Designing a nanobody against a bacterial FAS1 domain-containing protein

This site on a bacterial FAS1 domain-containing protein mixes nonpolar side chains with charged ones and with exposed loop backbone. The chemical problem is to cover such a surface while compensating the polar groups that lose their contact with water.

Target sequence: MAAVKAADLVATLQSAGPFTVFAPTNAAFGKLPAGTVETLVKPENKSMLAKILTYHVVAGNFNAGAVVKAIKDGGGKATLKTVSGGSIVASLENGKVVLTDENGRVATVVAADLNASNGVIHVVDAVVLPK

Starting nanobody sequence: EVQLVESGGGLVQPGGSLTLSCAASGSTSNINFRAWYRQAPGKKRELVAGIFTGGFIMYMDSVKGRFTISRDNAKNSVYLQMNSLRAEDTAVYYCAADVRYSRGEPYMYWGQGTLVTVSS

Computed backbone of the complex, before any changes:
Amino acid sequence: MAAVKAADLVATLQSAGPFTVFAPTNAAFGKLPAGTVETLVKPENKSMLAKILTYHVVAGNFNAGAVVKAIKDGGGKATLKTVSGGSIVASLENGKVVLTDENGRVATVVAADLNASNGVIHVVDAVVLPK
Amino acid sequence: EVQLVESGGGLVQPGGSLTLSCAASGSTSNINFRAWYRQAPGKKRELVAGIFTGGFIMYMDSVKGRFTISRDNAKNSVYLQMNSLRAEDTAVYYCAADVRYSRGEPYMYWGQGTLVTVSS
Repeated sequence: MAAVKAADLVATLQSAGPFTVFAPTNAAFGKLPAGTVETLVKPENKSMLAKILTYHVVAGNFNAGAVVKAIKDGGGKATLKTVSGGSIVASLENGKVVLTDENGRVATVVAADLNASNGVIHVVDAVVLPK
Repeated sequence: EVQLVESGGGLVQPGGSLTLSCAASGSTSNINFRAWYRQAPGKKRELVAGIFTGGFIMYMDSVKGRFTISRDNAKNSVYLQMNSLRAEDTAVYYCAADVRYSRGEPYMYWGQGTLVTVSS
């Protein structure tokens, strides 16, 4: 499910690649507050949903090694600018890449470096949200 | 523990306005999401409006343009301004707060609810 949604998003953006996508698992969506997923999937909220989905996308090829290097070069934090225009802060916790969104929500990369035709996919355990 | 206290419910005519208030107290530093939910008799509790700490706001479709969620961080309070009220808005309104835990699972605190009745 996470890979299917990530592949759909990458295909939509294919002309502008390469991209790095942080794809939430099905369980990650269950961590959103009650009723929020139901609200987002309604047709009248498609622009809001698109903003959230593109917030999970960073231009460029940030494989796991590149992300870890960026974190170390940044003194323990790396700021990644997303396609939606907002930023995500990447850091290391117990050897894992952790993302902090503009609302202070945290997502952990649980599987890294999945192939896509125009980028790389990292699976995360929570949904990240823009401001 | 977080405690939430609602106020502002009441009886109002169709087309009228009400402002709901919700004050939070206790261990509020970990609150990530503040919201209003409502439940009409025989219906499921539903999200009406919510605001994440960073300012991301969500509304249910039927209230968009009529209701406004806002907050006052100095008072640890959120508000729901309800304009152009309709009979369909009659419900018990609950404020809610989602607290982020390091283990990843959210936990919701709920107020006791305030009744809004829209009746001619």

All structures and binding effects described here are computed, and none has been measured. Residues are numbered sequentially along each chain, not by an antibody scheme. Every substitution is in the binder and is made on the baseline, the best design so far. CDR1, CDR2 and CDR3 are the nanobody's variable loops.

Problem. What happens when the starting nanobody takes Thr53Tyr in CDR2, with Arg100Asp and Met108Tyr in CDR3?

Solution. Predicted binding is greatly reduced, and no reliable pose emerges. Originally, binder Met108 rests on target Pro33, while binder Thr53 and Arg100 graze the target's stretch from Asn103 to Arg105. The loss cannot be assigned to any one substitution.

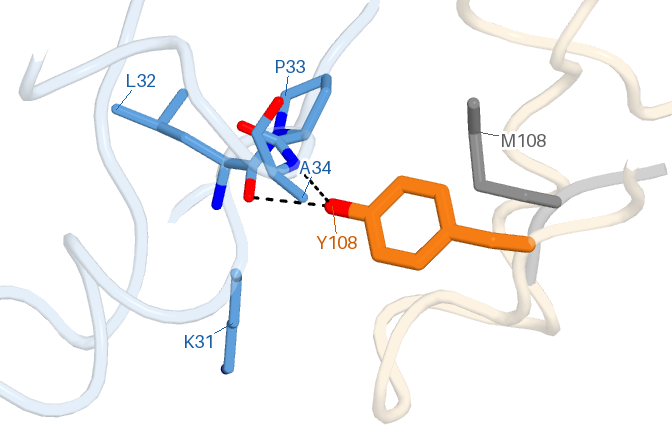
Met108Tyr is shown near target Lys31, Pro33 and Ala34, with the old side chain gray, the new one orange and target residues blue. Each close-up shows one of several predicted models, with close polar atoms joined by dashes; only those that persist from model to model count as bonds in the text.

Problem. How does Thr53Arg in CDR2 fare alone?

Solution. Predicted binding is essentially unchanged. Arginine lies against target Asn103, which threonine only brushes, but the closer contact brings no clear benefit and the baseline stays.

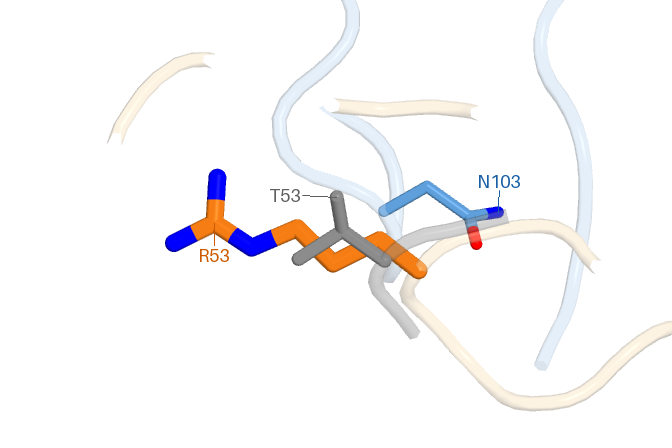
Thr53Arg is shown beside target Asn103.

Problem. What follows from Phe52Asn, which exchanges an aromatic ring in CDR2 for an amide?

Solution. The modelled interface deteriorates sharply. Binder Phe52 sits among target Pro33, Asn103, Arg105 and Leu129, whereas the asparagine design cannot be placed with confidence. A small polar group probably cannot replace the ring's cover over proline and leucine.

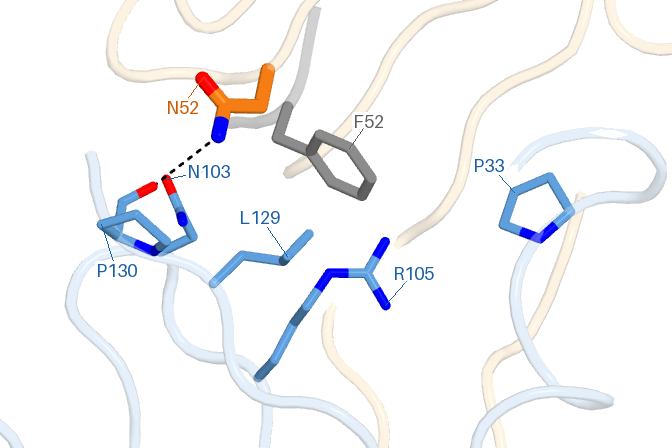
Phe52Asn is shown among target Pro33, Asn103, Arg105 and Leu129.

Problem. What does Phe52Ser do at the same position?

Solution. It is expected to hurt greatly as well. The binding pose again becomes uncertain, consistent with the ring's contacts helping to anchor the nanobody.

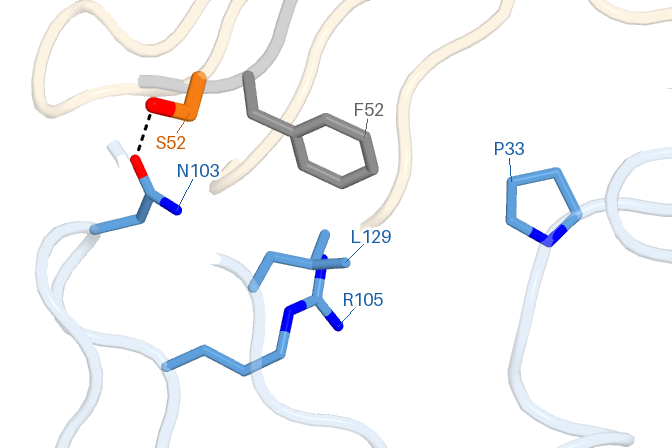
Phe52Ser is shown with target Pro33, Asn103, Arg105 and Leu129.

Problem. What results from combining Thr53Arg and Phe56Met in CDR2 with Gly104His in CDR3?

Solution. This design is predicted to bind more tightly, and all three substitutions enter the baseline. Binder Arg53 rests on target Asn103 and now hydrogen-bonds to its backbone. Binder Met56 keeps phenylalanine's contacts with target Met48 and Ile52 and adds Pro130. Binder His104 has no steady partner, where glycine grazed target Lys31. The hydrogen bond and the flexible methionine are both plausible contributors, but this design does not separate them.

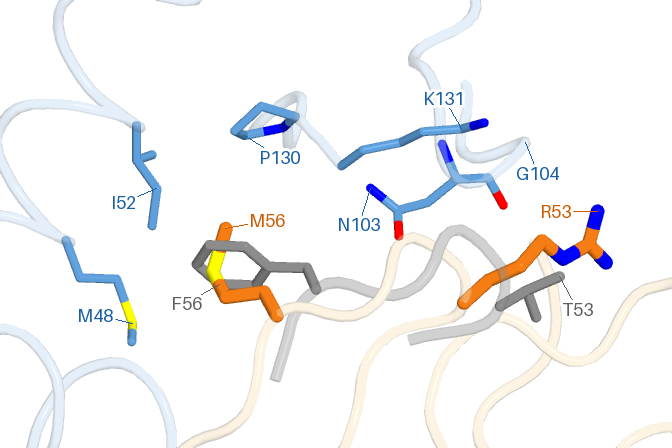
Phe56Met and Thr53Arg are shown with target Met48, Ile52, Asn103 and Pro130.

Problem. How does the new baseline respond to Asn32Leu in CDR1?

Solution. The modelled interface improves, and Leu32 is carried forward. Both side chains lie against target Arg105, so no new partner explains the gain. Leucine may better suit the nonpolar stem of that arginine, and it costs less to remove from water than an amide.

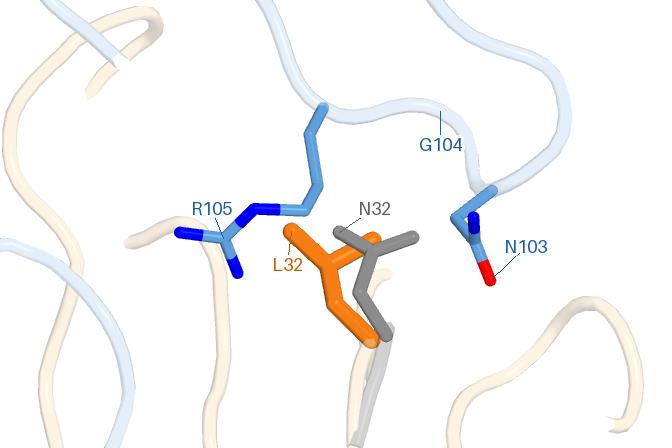
Asn32Leu is shown near target Asn103, Gly104 and Arg105.

Problem. What is the effect of Gly54Gln in CDR2?

Solution. Predicted binding is much reduced. The backbone of binder Gly54 hydrogen-bonds to target Asn103, and with glutamine there is no dependable pose. The loop may need glycine's backbone freedom or its lack of a side chain.

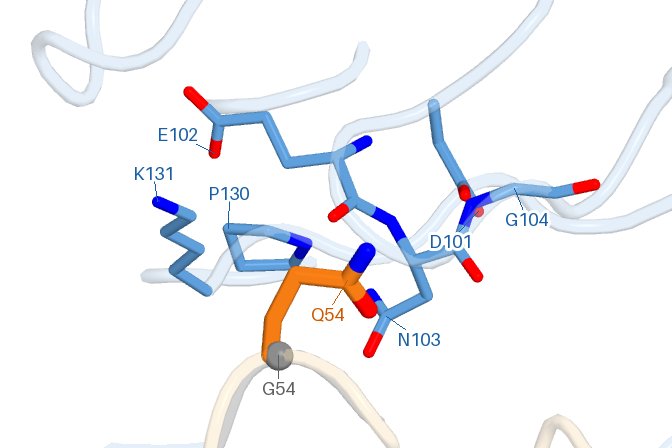
Gly54Gln is laid onto the earlier design's pose near target Glu102, Asn103 and Lys131.

Problem. What does Asp98Glu, which lengthens an acidic side chain in CDR3, do?

Solution. It is expected to help, and Glu98 joins the baseline. Glutamate keeps aspartate's contact with target Pro33 and adds a salt bridge to target Arg105, probably because the extra carbon brings the charges within reach. Binder Arg100 also gains contact with target Val106.

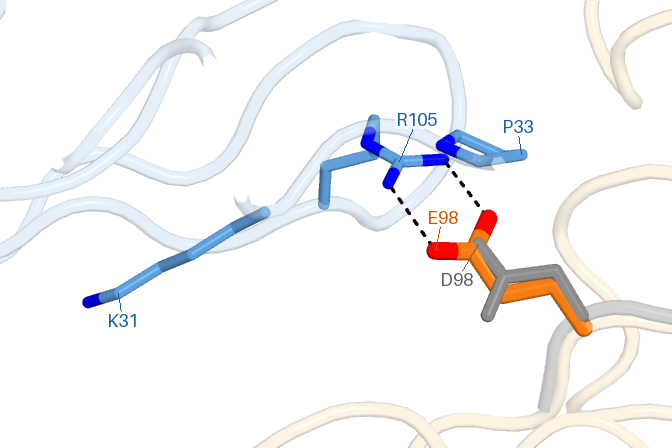
Asp98Glu is shown with target Lys31, Pro33 and Arg105.

Problem. How does an aromatic side chain fare in CDR2 with Gly54Tyr?

Solution. The design is predicted to bind more weakly. Tyrosine touches target Asn103 and Lys131, but glycine's backbone hydrogen bond is gone. Binder Met56 also loses target Ile52 and Leu129, and binder Met58 loses target Met48, suggesting that the loop shifts to accommodate the ring.

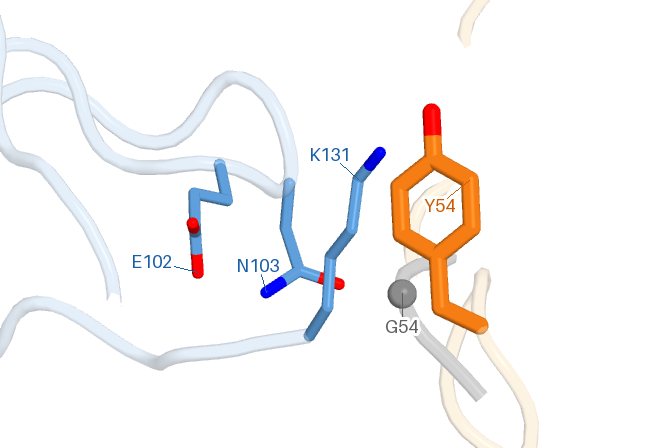
Gly54Tyr is shown near target Glu102, Asn103 and Lys131.

Problem. What happens with Met58Thr, further along CDR2?

Solution. The modelled interface deteriorates. Methionine spans the target's helical residues Thr36, Thr39, Leu40 and Met48, while threonine only skims Thr39. The short, branched side chain apparently lacks the reach for this patch.

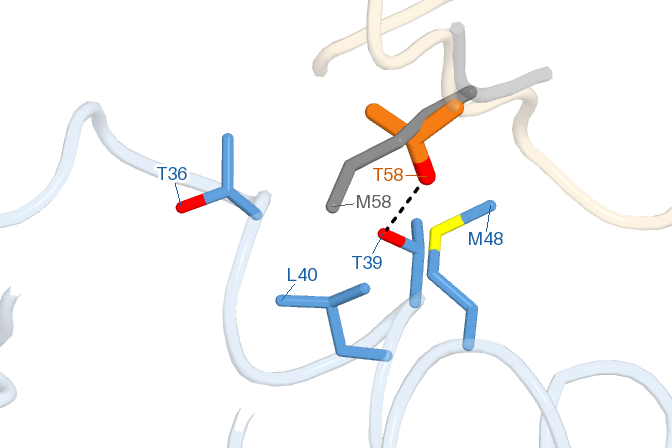
Met58Thr is shown with target Thr36, Thr39, Leu40 and Met48.

Problem. What do Phe52Thr, Met58Ser and Tyr59Asn, all in CDR2, do together?

Solution. Predicted binding falls steeply, leaving no trustworthy pose. In the baseline, binder Phe52 covers target Pro33, Thr36 and Leu129, binder Met58 covers the helical patch, and binder Tyr59 brushes target Thr39. Three small polar replacements probably remove too much nonpolar surface, though their separate shares are unknown.

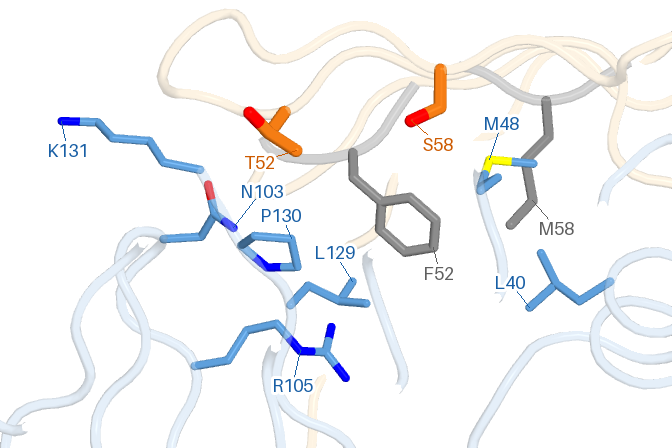
Phe52Thr and Met58Ser are shown with target Leu40, Met48, Arg105 and Leu129.

Problem. What comes of Phe52Tyr, which adds a hydroxyl to the ring?

Solution. This substitution is expected to hurt. Tyrosine retains target Leu129 but loses Pro33 and Thr36, and binder Met58 parts from target Met48. The hydroxyl may be hard to accommodate here and so displace the ring.

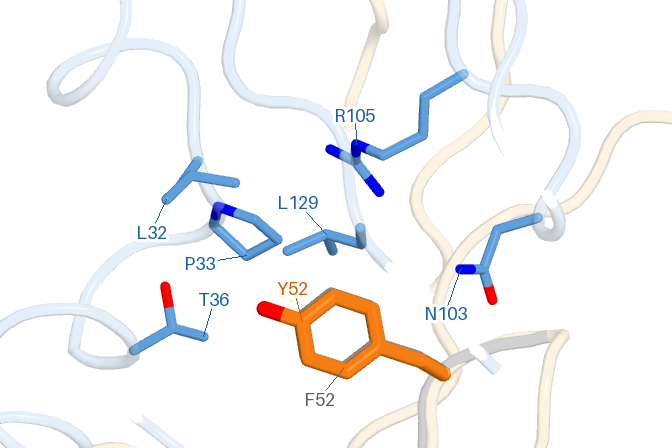
Phe52Tyr is shown among target Pro33, Thr36 and Leu129.

Problem. What if Met56Phe restores the starting residue in CDR2?

Solution. Predicted binding is reduced. Both residues meet target Met48 and Ile52, but phenylalanine trades target Leu129 for Lys51 and Pro130. This reversal isolates position 56 and supports a contribution from methionine in the present baseline, perhaps because a flexible chain fits better than a rigid ring.

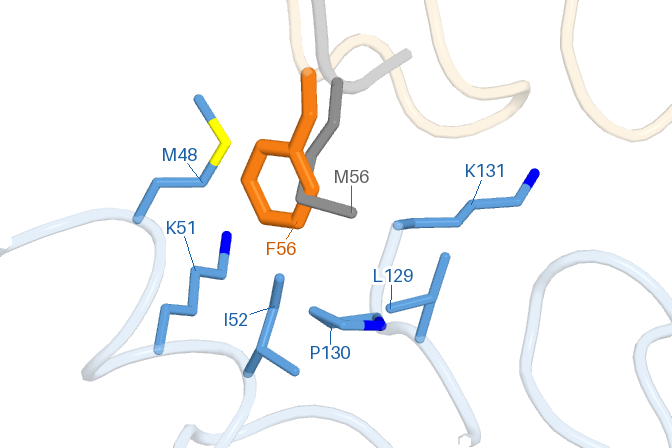
Met56Phe is shown with target Met48, Lys51, Ile52, Leu129 and Pro130.

Problem. How does a design with Phe52Trp and Met58Tyr in CDR2 and Arg103Asn in CDR3 compare?

Solution. It is predicted to bind far more weakly. The two new rings keep the partners of the residues they replace, while binder Asn103 loses arginine's salt bridge to target Glu93. The added bulk may fit poorly, but the contacts alone do not establish the cause of so large a drop.

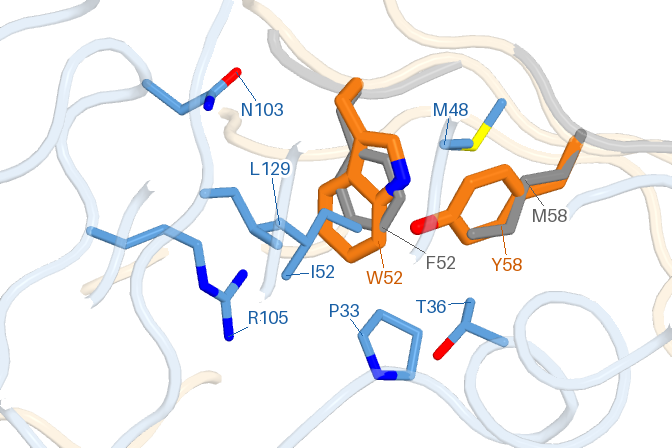
Phe52Trp and Met58Tyr are shown with target Pro33, Thr36, Met48 and Leu129.

Problem. What does Gly54His do in CDR2?

Solution. The modelled interface deteriorates. Histidine preserves the backbone hydrogen bond to target Asn103, rests against target Asn103 and Lys131, and hydrogen-bonds to the backbone of target Pro130. These gains do not explain the result. Backbone strain or the cost of burying polar groups may outweigh them.

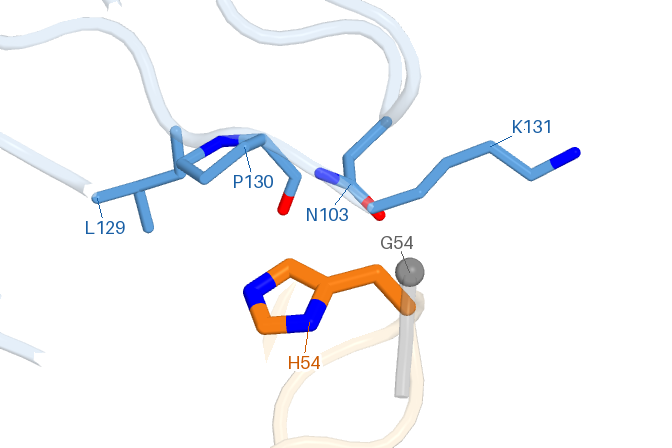
Gly54His is shown near target Asn103, Pro130 and Lys131.

Problem. What is the effect of a larger CDR2 side chain in Met58Trp?

Solution. It is expected to hurt severely. Tryptophan keeps methionine's partners and adds target Ile52, yet binder Phe52 loses target Thr36 and binder Met56 loses target Leu129. The bulky ring plausibly gains its contact by unseating its neighbors.

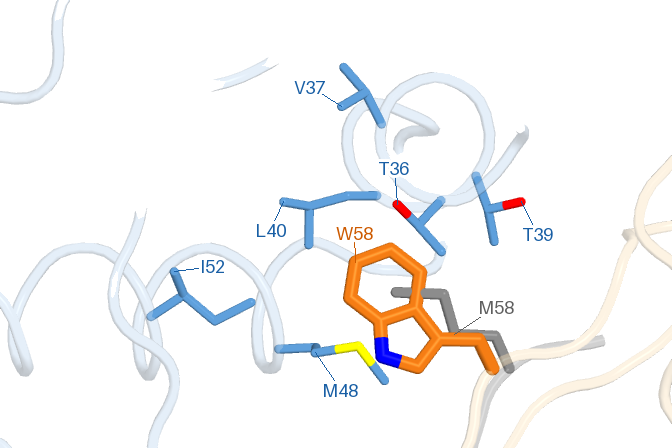
Met58Trp is shown with target Thr36, Thr39, Leu40, Met48 and Ile52.

Problem. How does Met56Leu, a swap between nonpolar side chains in CDR2, fare?

Solution. Predicted binding is about the same, and the baseline keeps Met56. Leucine holds target Ile52 and exchanges Met48 and Leu129 for Pro130 and Lys131. The position seems to accept either of these nonaromatic side chains.

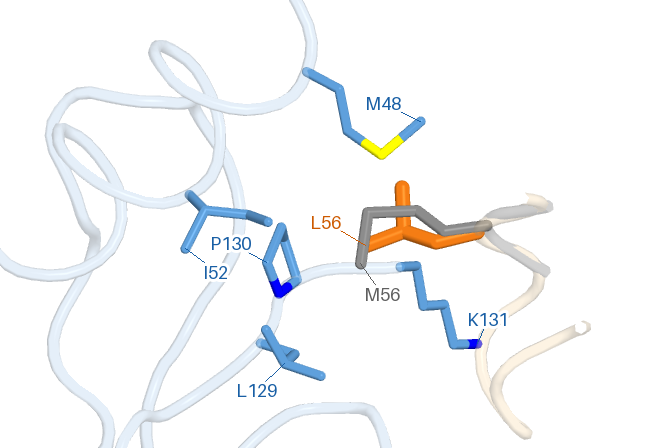
Met56Leu is shown with target Met48, Ile52, Leu129, Pro130 and Lys131.

Problem. What happens when Arg103Gln removes a positive charge from CDR3?

Solution. Predicted binding is practically unchanged, so the baseline stands. The salt bridge to target Glu93 gives way to a glancing contact, and may be worth little because water competes for both charges. Its loss is therefore unlikely to explain the earlier design containing Arg103Asn, although asparagine is not tested alone.

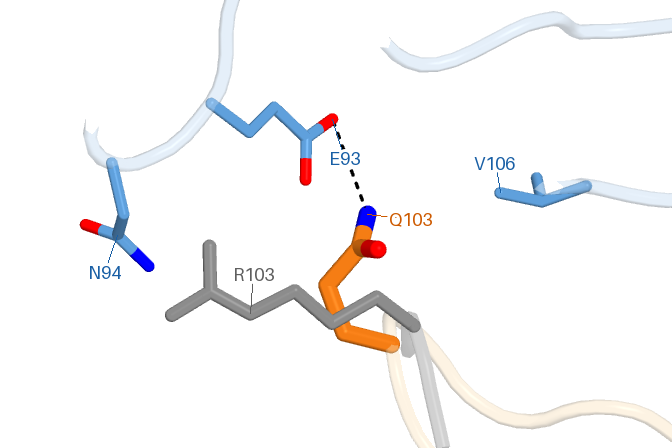
Arg103Gln is shown near target Glu93, Asn94 and Val106.

The best design carries Asn32Leu, Thr53Arg, Phe56Met, Asp98Glu and Gly104His. It is predicted to bind far more tightly than the starting nanobody, and its interface is modelled with confidence.

Final sequence: EVQLVESGGGLVQPGGSLTLSCAASGSTSNILFRAWYRQAPGKKRELVAGIFRGGMIMYMDSVKGRFTISRDNAKNSVYLQMNSLRAEDTAVYYCAAEVRYSRHEPYMYWGQGTLVTVSS

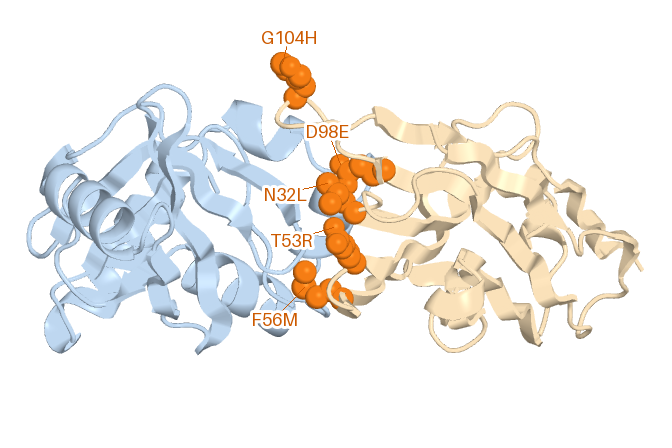
The final complex is shown with the target pale blue, the binder pale orange and the side chains that differ from the start as orange spheres.

For this target, the predictions favor a closely fitted nonpolar core in the binder's CDR2. That means phenylalanine at 52 against target Pro33, Thr36 and Leu129, methionine at 58 across target Thr36, Thr39, Leu40 and Met48, and methionine or leucine at 56 beside target Ile52. Binder position 54 does best as glycine, with its backbone bonded to target Asn103.

Around that core, the predictions favor binder Leu32 against target Arg105, and binder Glu98 pairing with the same arginine's charge. Binder Arg53 bonds to the target's backbone but shows no benefit alone, and the charge of binder Arg103 appears dispensable. Binder Phe33, Tyr37 and Leu47 cover the target from Pro33 to Thr36, and binder Asp61 pairs with target Lys42, though none of these is varied.

The predictions argue against small polar residues at binder positions 52 and 58, tyrosine at 52, tryptophan at 58, phenylalanine at 56, and sizeable side chains at 54. At this site, they favor preserving the fit of the whole loop over adding contacts at a single residue.